Computed variants of a nanobody against an RlpA family protein

The target was a septal ring lytic transglycosylase RlpA family protein from Paenimyroides ceti; the chain used may be a single domain of it. The binder was a nanobody of 113 residues. Both chains are numbered sequentially as shown.

Target sequence: MNLRYNPILLILISFIFIGCKSTQNKSKTSFKSEVFACYYHDKFNGRKTASGAKFSNHKLTAAHKTLAFGTKLRVTNVVNNKSVDVIVNDRGPFSKGLELDLSKKAFMKITDDKKHGRLKVTIEKLN

Starting nanobody: DVQLQASGGGSVQAGGSLRLSCVASQNIVGSYFMGWYRQVPGSQRERVALIAGIRTKYAGSVEGRFTISRDNAKNSIYLQMNNLKPEDSAVYYCRAQLYGDYWGQGTQVTVSS

Co-folded model of the target and the binder:
Amino acid sequence: MNLRYNPILLILISFIFIGCKSTQNKSKTSFKSEVFACYYHDKFNGRKTASGAKFSNHKLTAAHKTLAFGTKLRVTNVVNNKSVDVIVNDRGPFSKGLELDLSKKAFMKITDDKKHGRLKVTIEKLN
Amino acid sequence: DVQLQASGGGSVQAGGSLRLSCVASQNIVGSYFMGWYRQVPGSQRERVALIAGIRTKYAGSVEGRFTISRDNAKNSIYLQMNNLKPEDSAVYYCRAQLYGDYWGQGTQVTVSS
Repeated sequence: MNLRYNPILLILISFIFIGCKSTQNKSKTSFKSEVFACYYHDKFNGRKTASGAKFSNHKLTAAHKTLAFGTKLRVTNVVNNKSVDVIVNDRGPFSKGLELDLSKKAFMKITDDKKHGRLKVTIEKLN
Repeated sequence: DVQLQASGGGSVQAGGSLRLSCVASQNIVGSYFMGWYRQVPGSQRERVALIAGIRTKYAGSVEGRFTISRDNAKNSIYLQMNNLKPEDSAVYYCRAQLYGDYWGQGTQVTVSS
């Protein structure tokens, strides 16, 4: 029996340690598909979010009901496949039919029509 | 476990004002869906005002007269009630929702004609 020394097992352990640098965990990229997002009115600029940050429709941020503050999301409009990356810094929305509130900048980067008040989106967690 | 302590109820003439306070035992008012509800005897509790993040929402019967607010440093929410009417008389409850669902004890508001 020669199980005390196995060079193949040692090589496998070595490869695992080499691969541990600075990559995002890709197994956490999917979150929600075909849900709805709205955006904030400009009257909210300057108000304090649930995270304590000062809100701005000129930054790339989102509200979510339960995701931790600081969660990074990729939001993709299912109609045109345009995406934007946002940071969760607020709670909401209240409406049952909405998953996400986007800053106006984030919404307008991916909208297929500026007259739309909401978008059907896919959401991926990036961190 | 989270405890909510509501206060500031009392008696006031119609047209008067009151401010309700709700203090949380933990630092949750910034992250939870917070709200005020009211109940008259024999009826279900009705939603009066909600706050989550920047957004607020009011029952139609109180819009323009009542204001919900939050002070994260004091772990508190408030309900400013202006131009009170006899139909606003009720026991007022605060609520916190996210990972749990917590209710404060009630505070009585009585508005006389």

All structures and all gains, losses and ties described here were computed, not measured. Each variant was compared with the best design so far, and a variant that ranked higher took its place.

In the starting model, the nanobody gripped a ridge around the target's Phe94. Binder residues Phe33, Leu50, Ala52, Ile54, Arg55 and Lys57 surrounded this area. Ile54 sat in a pocket formed by target residues Tyr40, Phe44, Arg47 and Phe55, and Arg55 formed a salt bridge with the target's Asp101. Ser31 lay against the target's Phe69, while Leu98 and Tyr99 in CDR3 met its Thr66.

1. The first variant carried two neighbouring CDR2 substitutions, Ile54→Leu and Arg55→Ser. Ile54 filled the pocket described above, and its backbone hydrogen-bonded to the target's Asp90. Arg55 lay on Phe94 and paired with Asp101. The variant ranked lower than the starting design, which was kept. The model gave no reliable placement from which to read new contacts. Loss of the charged pair with Asp101 was a plausible cause, but the two substitutions could not be separated here.

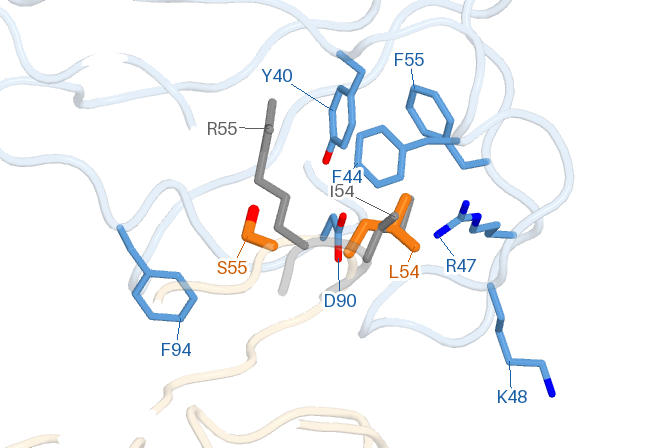
Close-up of Ile54→Leu and Arg55→Ser, with the old side chains in gray, the new ones in orange and target residues including Tyr40, Phe44, Asp90 and Phe94 in blue. Dashes in these pictures mark polar contacts in a single prediction; the discussion ignores those that don't recur across predictions.

2. Arg55→Ser was then tested alone on the starting design, where Arg55 still packed against Phe94 and bridged to Asp101. Predicted binding was weaker, and the best design so far was unchanged. The pose was again too uncertain to show what Ser55 touched. Serine is short and uncharged, so it could not replace the salt bridge, which probably contributed to the loss in this background.

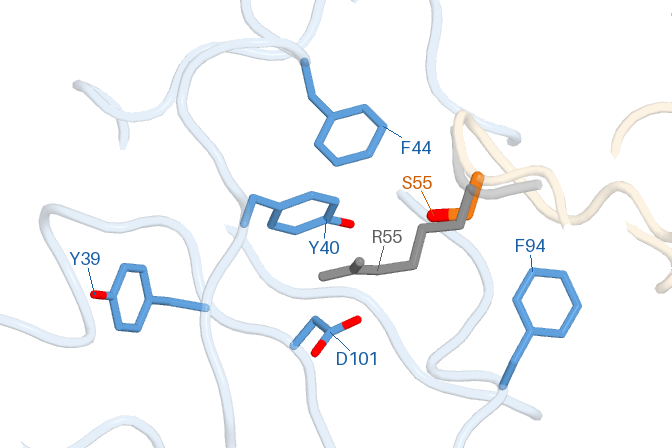
Close-up of Arg55→Ser near target residues Phe94 and Asp101.

3. Ser31→Ala was combined with Arg55→Ser. Ser31, in CDR1, packed on the target's Phe69 and made a backbone hydrogen bond to its Arg91; Arg55 had the contacts already described. This variant underperformed the starting design in silico and was not carried forward. No dependable pose emerged. Since Arg55→Ser alone had also ranked lower, the result said little about Ala31.

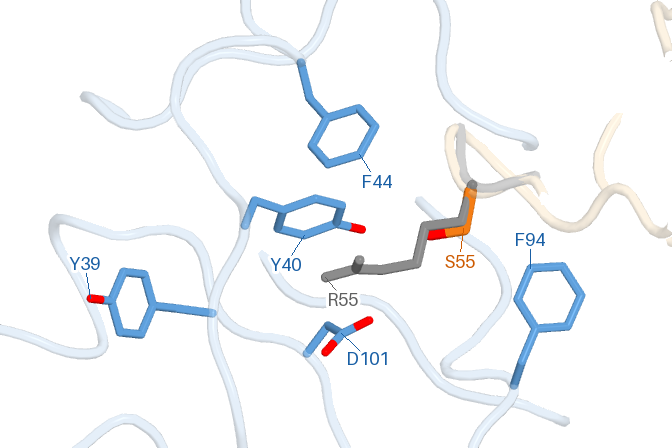
Arg55→Ser, with the variant laid onto the earlier design's pose, near target residues Phe94 and Asp101.

4. Ser31→Ala was next paired with Ile54→Leu, leaving Arg55 in place. The modelled interface improved, and this variant became the best design so far. Ala31 kept both the packing on Phe69 and the backbone bond to Arg91, so the serine hydroxyl seemed dispensable. Leu54 kept every contact of Ile54 and added the target's Thr49. That extra nonpolar contact may have helped, although the gain belonged to the pair.

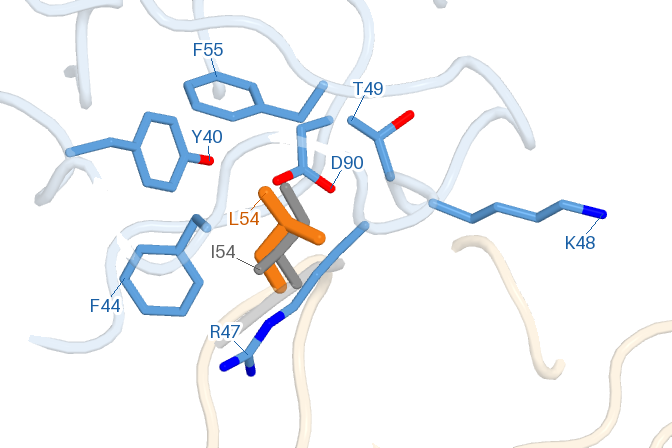
Close-up of Ile54→Leu among target residues Tyr40, Phe44, Arg47, Thr49, Phe55 and Asp90.

5. Phe33→Val in CDR1 was combined with Tyr99→Arg in CDR3. Phe33 packed on the target's Lys65 and Phe94, and the Tyr99 side chain hydrogen-bonded to the backbone of Thr66. Predicted affinity fell sharply, and the previous best was retained. The new side chains had no trustworthy placement. Valine is smaller and not aromatic, so it probably covered Phe94 less well; the share due to Arg99 remained unknown.

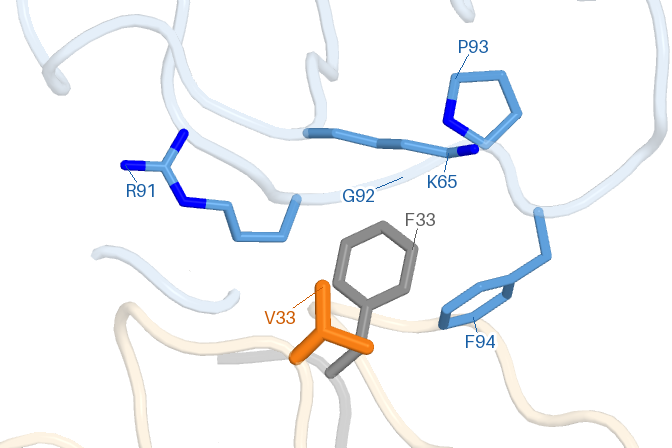
Close-up of Phe33→Val near target residues Lys65, Arg91 and Phe94.

6. Two adjacent CDR1 substitutions followed, Gly30→Ser and Ala31→Arg. Gly30 made only marginal contact with the target's Ala50 and Arg91, whereas Ala31 packed on Phe69 and held Arg91 through its backbone. The variant ranked lower and was set aside. Ser30 added only a glancing contact with Phe69. Arg31 kept the backbone bond but lost its packing on Phe69, and its positive charge near the target's Arg91 was probably unfavourable.

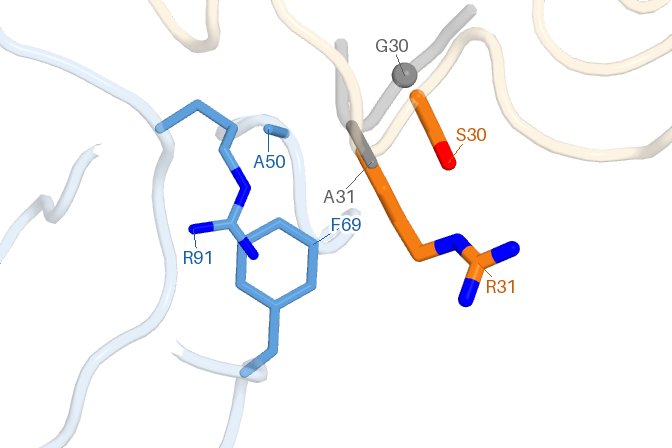
Close-up of Gly30→Ser and Ala31→Arg near target residues Ala50, Phe69 and Arg91.

7. Ile51→Tyr was joined with Arg55→Ser in CDR2. Ile51 only grazed the target's Phe94; Arg55 now packed on Tyr40 as well as Phe94, and still paired with Asp101. The result was a much weaker predicted interface, so the best design did not change. The contacts could not be read with confidence. The larger tyrosine may have fitted poorly, and the salt bridge was again at risk, but neither effect was isolated.

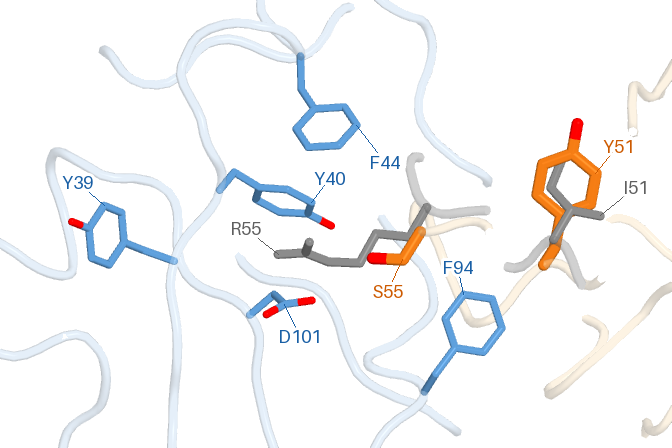
Ile51→Tyr and Arg55→Ser, with the variant laid onto the earlier design's pose, near target residues Tyr40, Phe94 and Asp101.

8. Arg55→Ser was now combined with Leu98→Tyr in CDR3. Arg55 had the same contacts as in the preceding comparison, and Leu98 lay loosely beside the target's Lys65 and Thr66. This variant far outperformed its predecessor in silico and became the best design so far. Ser55 kept Phe94 but gave up Tyr40 and Asp101, and Tyr98 made no lasting contact with the target. Elsewhere, the binder's Tyr32 packed on Thr66, Ala52 on Arg91 and Arg70 on Ala50. A shift in the binding pose could account for the gain, but these contacts did not show which substitution produced it.

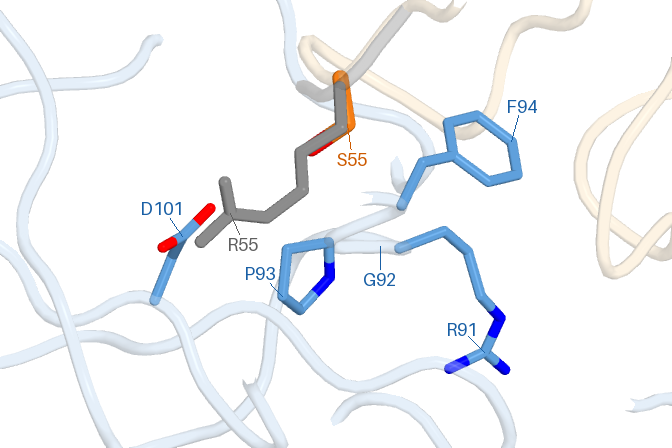
Arg55→Ser, with the old binder laid onto the new pose, near target residues Arg91, Phe94 and Asp101.

9. Ala52→Gly and Leu54→Asn were introduced together in CDR2. Ala52 packed on the target's Arg91 and Phe94. Leu54 occupied the pocket of Tyr40, Phe44, Arg47, Lys48, Thr49 and Phe55, with its backbone bonded to Asp90. The variant ranked far lower, and the existing best stood. The model did not settle on a clear pose. Asparagine is polar and probably suited this largely nonpolar pocket poorly; glycine also removed a small packing group.

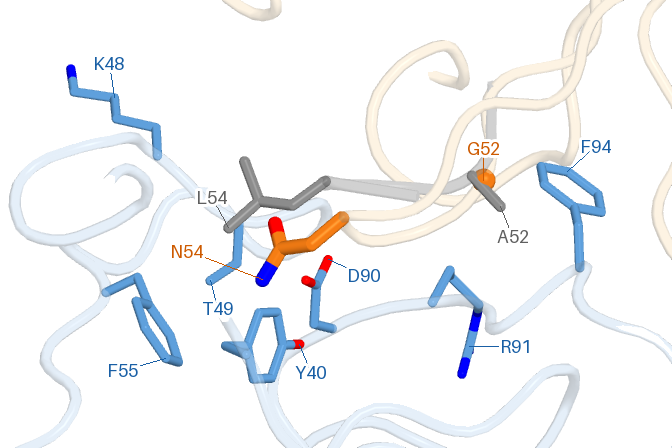
Ala52→Gly and Leu54→Asn, with the variant laid onto the earlier design's pose, near target residues Tyr40, Phe55, Arg91 and Phe94.

10. Leu50→Lys was combined with Ser55→Arg, which restored the original residue at position 55. Both Leu50 and Ser55 packed on the target's Phe94. Predicted binding became far weaker, and the variant was dropped. Its new contacts were unresolved. Lysine placed a charge where a nonpolar side chain had met an aromatic ring, a likely penalty, although the return of arginine could also have contributed.

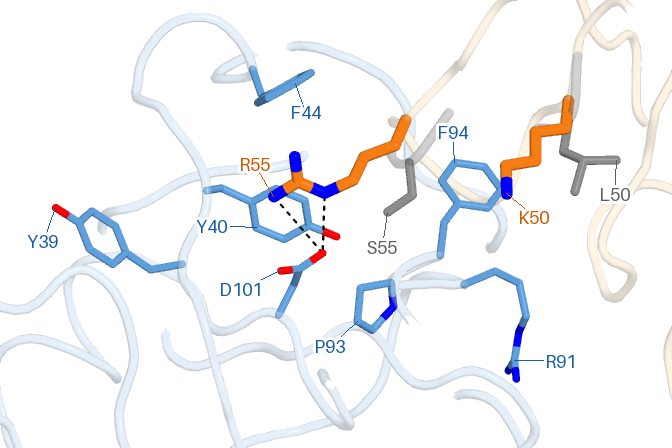
Close-up of Leu50→Lys and Ser55→Arg near target residues Phe94 and Asp101.

11. In CDR1, Val29→Glu was paired with Tyr32→Ser. Val29 packed on the target's Phe69, and Tyr32 on its Thr66 and Arg91. The modelled interface deteriorated severely, leaving the best design as it was. No firm contacts could be assigned to either new residue. The pair put a charge beside Phe69 and removed a broad aromatic side chain, and both changes were plausibly harmful.

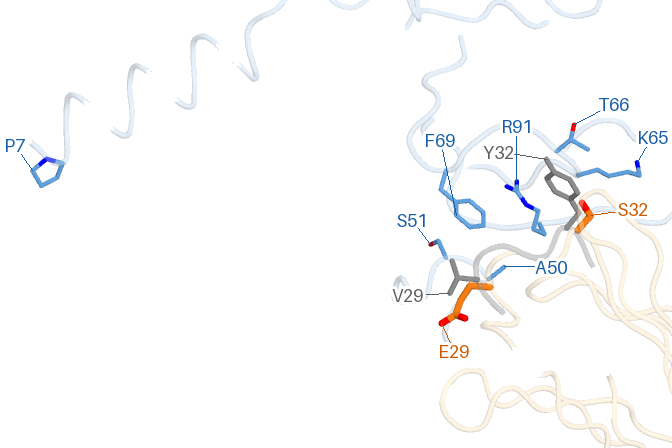
Close-up of Val29→Glu and Tyr32→Ser near target residues Thr66, Phe69 and Arg91.

12. A milder change at the same valine, Val29→Thr, was combined with Ile51→Tyr. Val29 still covered Phe69, while Ile51 barely reached Phe94. Predicted affinity dropped steeply, and the variant was rejected. The interface was not modelled clearly enough to compare contacts. Threonine is close to valine in size but more polar, and tyrosine is much bulkier than isoleucine; either difference could have been responsible.

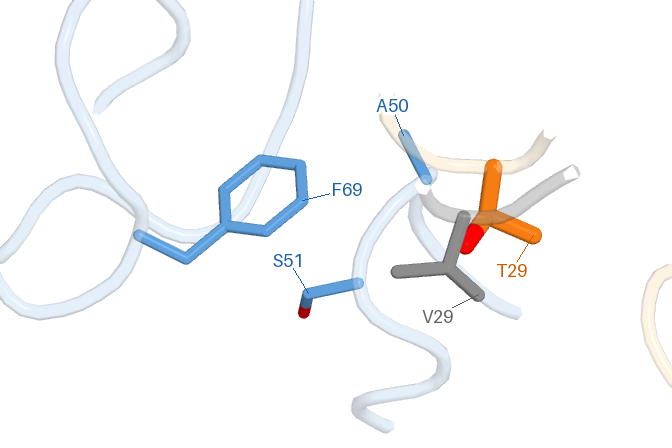
Val29→Thr, with the variant laid onto the earlier design's pose, near target residues Ala50, Ser51 and Phe69.

13. Phe33→Tyr and Ser55→Gly both altered residues that packed on the target's Phe94. The variant ranked far below the best design so far, which remained in use. The positions of the new residues were uncertain. Tyrosine kept the aromatic ring but added a polar hydroxyl, while glycine removed the serine side chain. Either might have disturbed the packing around Phe94.

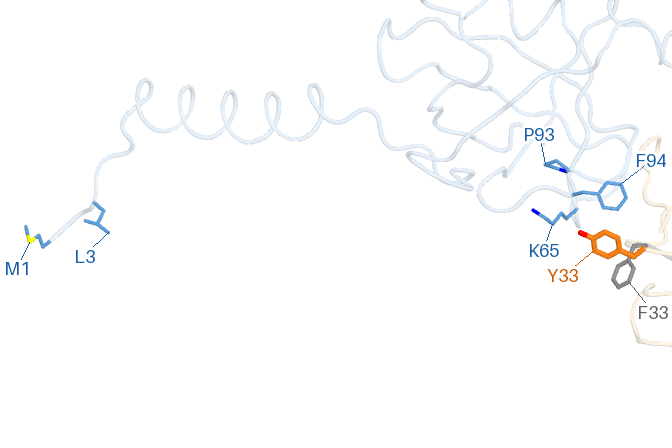
Close-up of Phe33→Tyr near target residues Lys65, Pro93 and Phe94.

14. Leu54→Phe was tested alone. Leu54 still packed among Tyr40, Phe44, Arg47, Lys48, Thr49 and Phe55, with its backbone bonded to Asp90. In silico, the substitution underperformed by a wide margin and was not kept. Confidence in the pose was lost. Phenylalanine is nonpolar but larger than leucine, so the pocket probably had too little room for it.

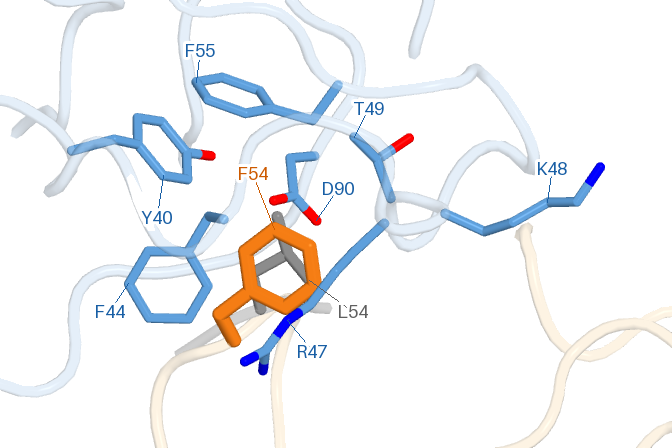
Close-up of Leu54→Phe among target residues Tyr40, Phe44, Arg47, Thr49, Phe55 and Asp90.

15. Tyr99→Lys was also a single substitution. In the design then in use, Tyr99 no longer had a steady contact with the target. The variant ranked higher and became the best design so far. Lys99 made no steady contact either, so the direct interface did not explain the improvement.

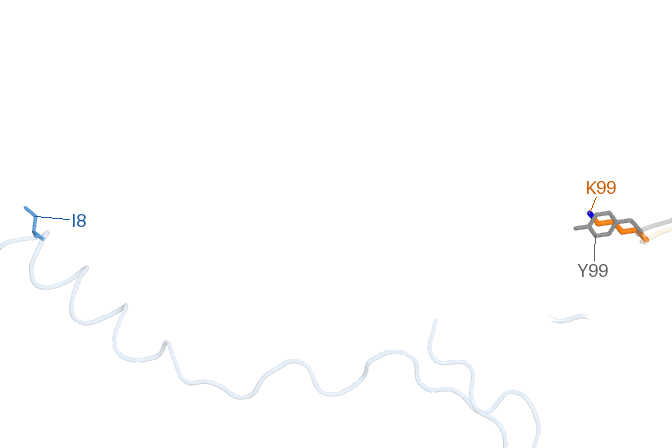
Close-up of Tyr99→Lys near target residue Ile8.

16. Leu54→Ile, a return to the original residue, was combined with Lys57→Glu. Leu54 filled the same pocket as before, and Lys57 packed on the target's Phe94. Predicted binding was far weaker, and the best design so far was unchanged. The model offered no secure view of the new contacts. Isoleucine differs from leucine in shape, and glutamate reversed the charge at position 57, but their effects could not be told apart.

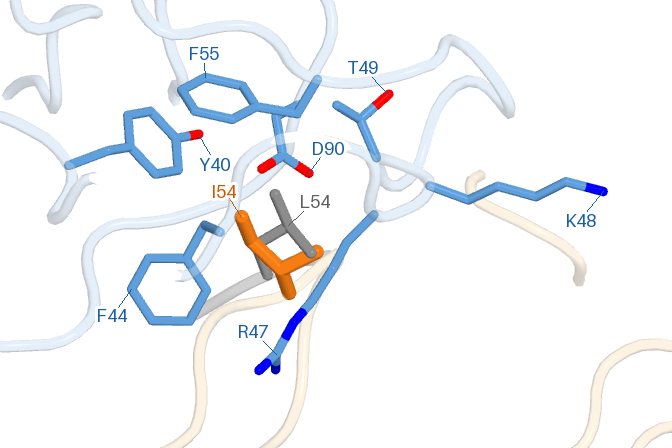
Close-up of Leu54→Ile among target residues Tyr40, Phe44, Arg47, Thr49, Phe55 and Asp90.

The overall best was the variant from paragraph 15. It differed from the start by Ser31→Ala, Ile54→Leu, Arg55→Ser, Leu98→Tyr and Tyr99→Lys, and it ranked far higher, with a confidently modelled interface.

Final nanobody: DVQLQASGGGSVQAGGSLRLSCVASQNIVGAYFMGWYRQVPGSQRERVALIAGLSTKYAGSVEGRFTISRDNAKNSIYLQMNNLKPEDSAVYYCRAQYKGDYWGQGTQVTVSS

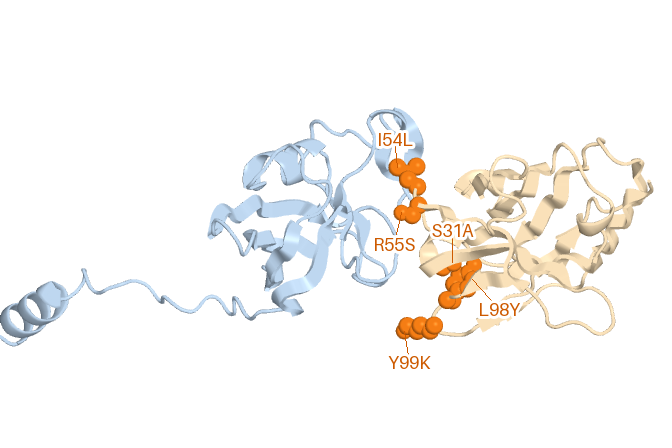
The whole final complex, with the target in pale blue, the binder in pale orange and the side chains that differ from the start as orange spheres.

For this target, the predictions favored a nonpolar CDR2 centred on Leu54. Its pocket appeared to want a medium-sized nonpolar side chain: phenylalanine alone was strongly disfavored, while asparagine and isoleucine fell in pairs. Around the target's Phe94, the final design used Phe33, Leu50, Ala52, Ser55 and Lys57. Replacing any of them ranked far lower, though always alongside another change.

In CDR1, Val29 covered the target's Phe69, and Tyr32 packed on Thr66 and Arg91. Polar or charged replacements at Val29 were best avoided, as was arginine at position 31, where small alanine was tolerated. At the edge, framework residue Arg70 packed on the target's Ala50, and the Asn72 side chain hydrogen-bonded to that residue's backbone.

Position 55 depended on its surroundings. Arginine with its salt bridge was favored at first, yet serine was part of the later, far better design that also carried Tyr98. Lys99 was favored without a visible contact to explain it. Position 55 was therefore best judged together with CDR3, not by its salt bridge alone.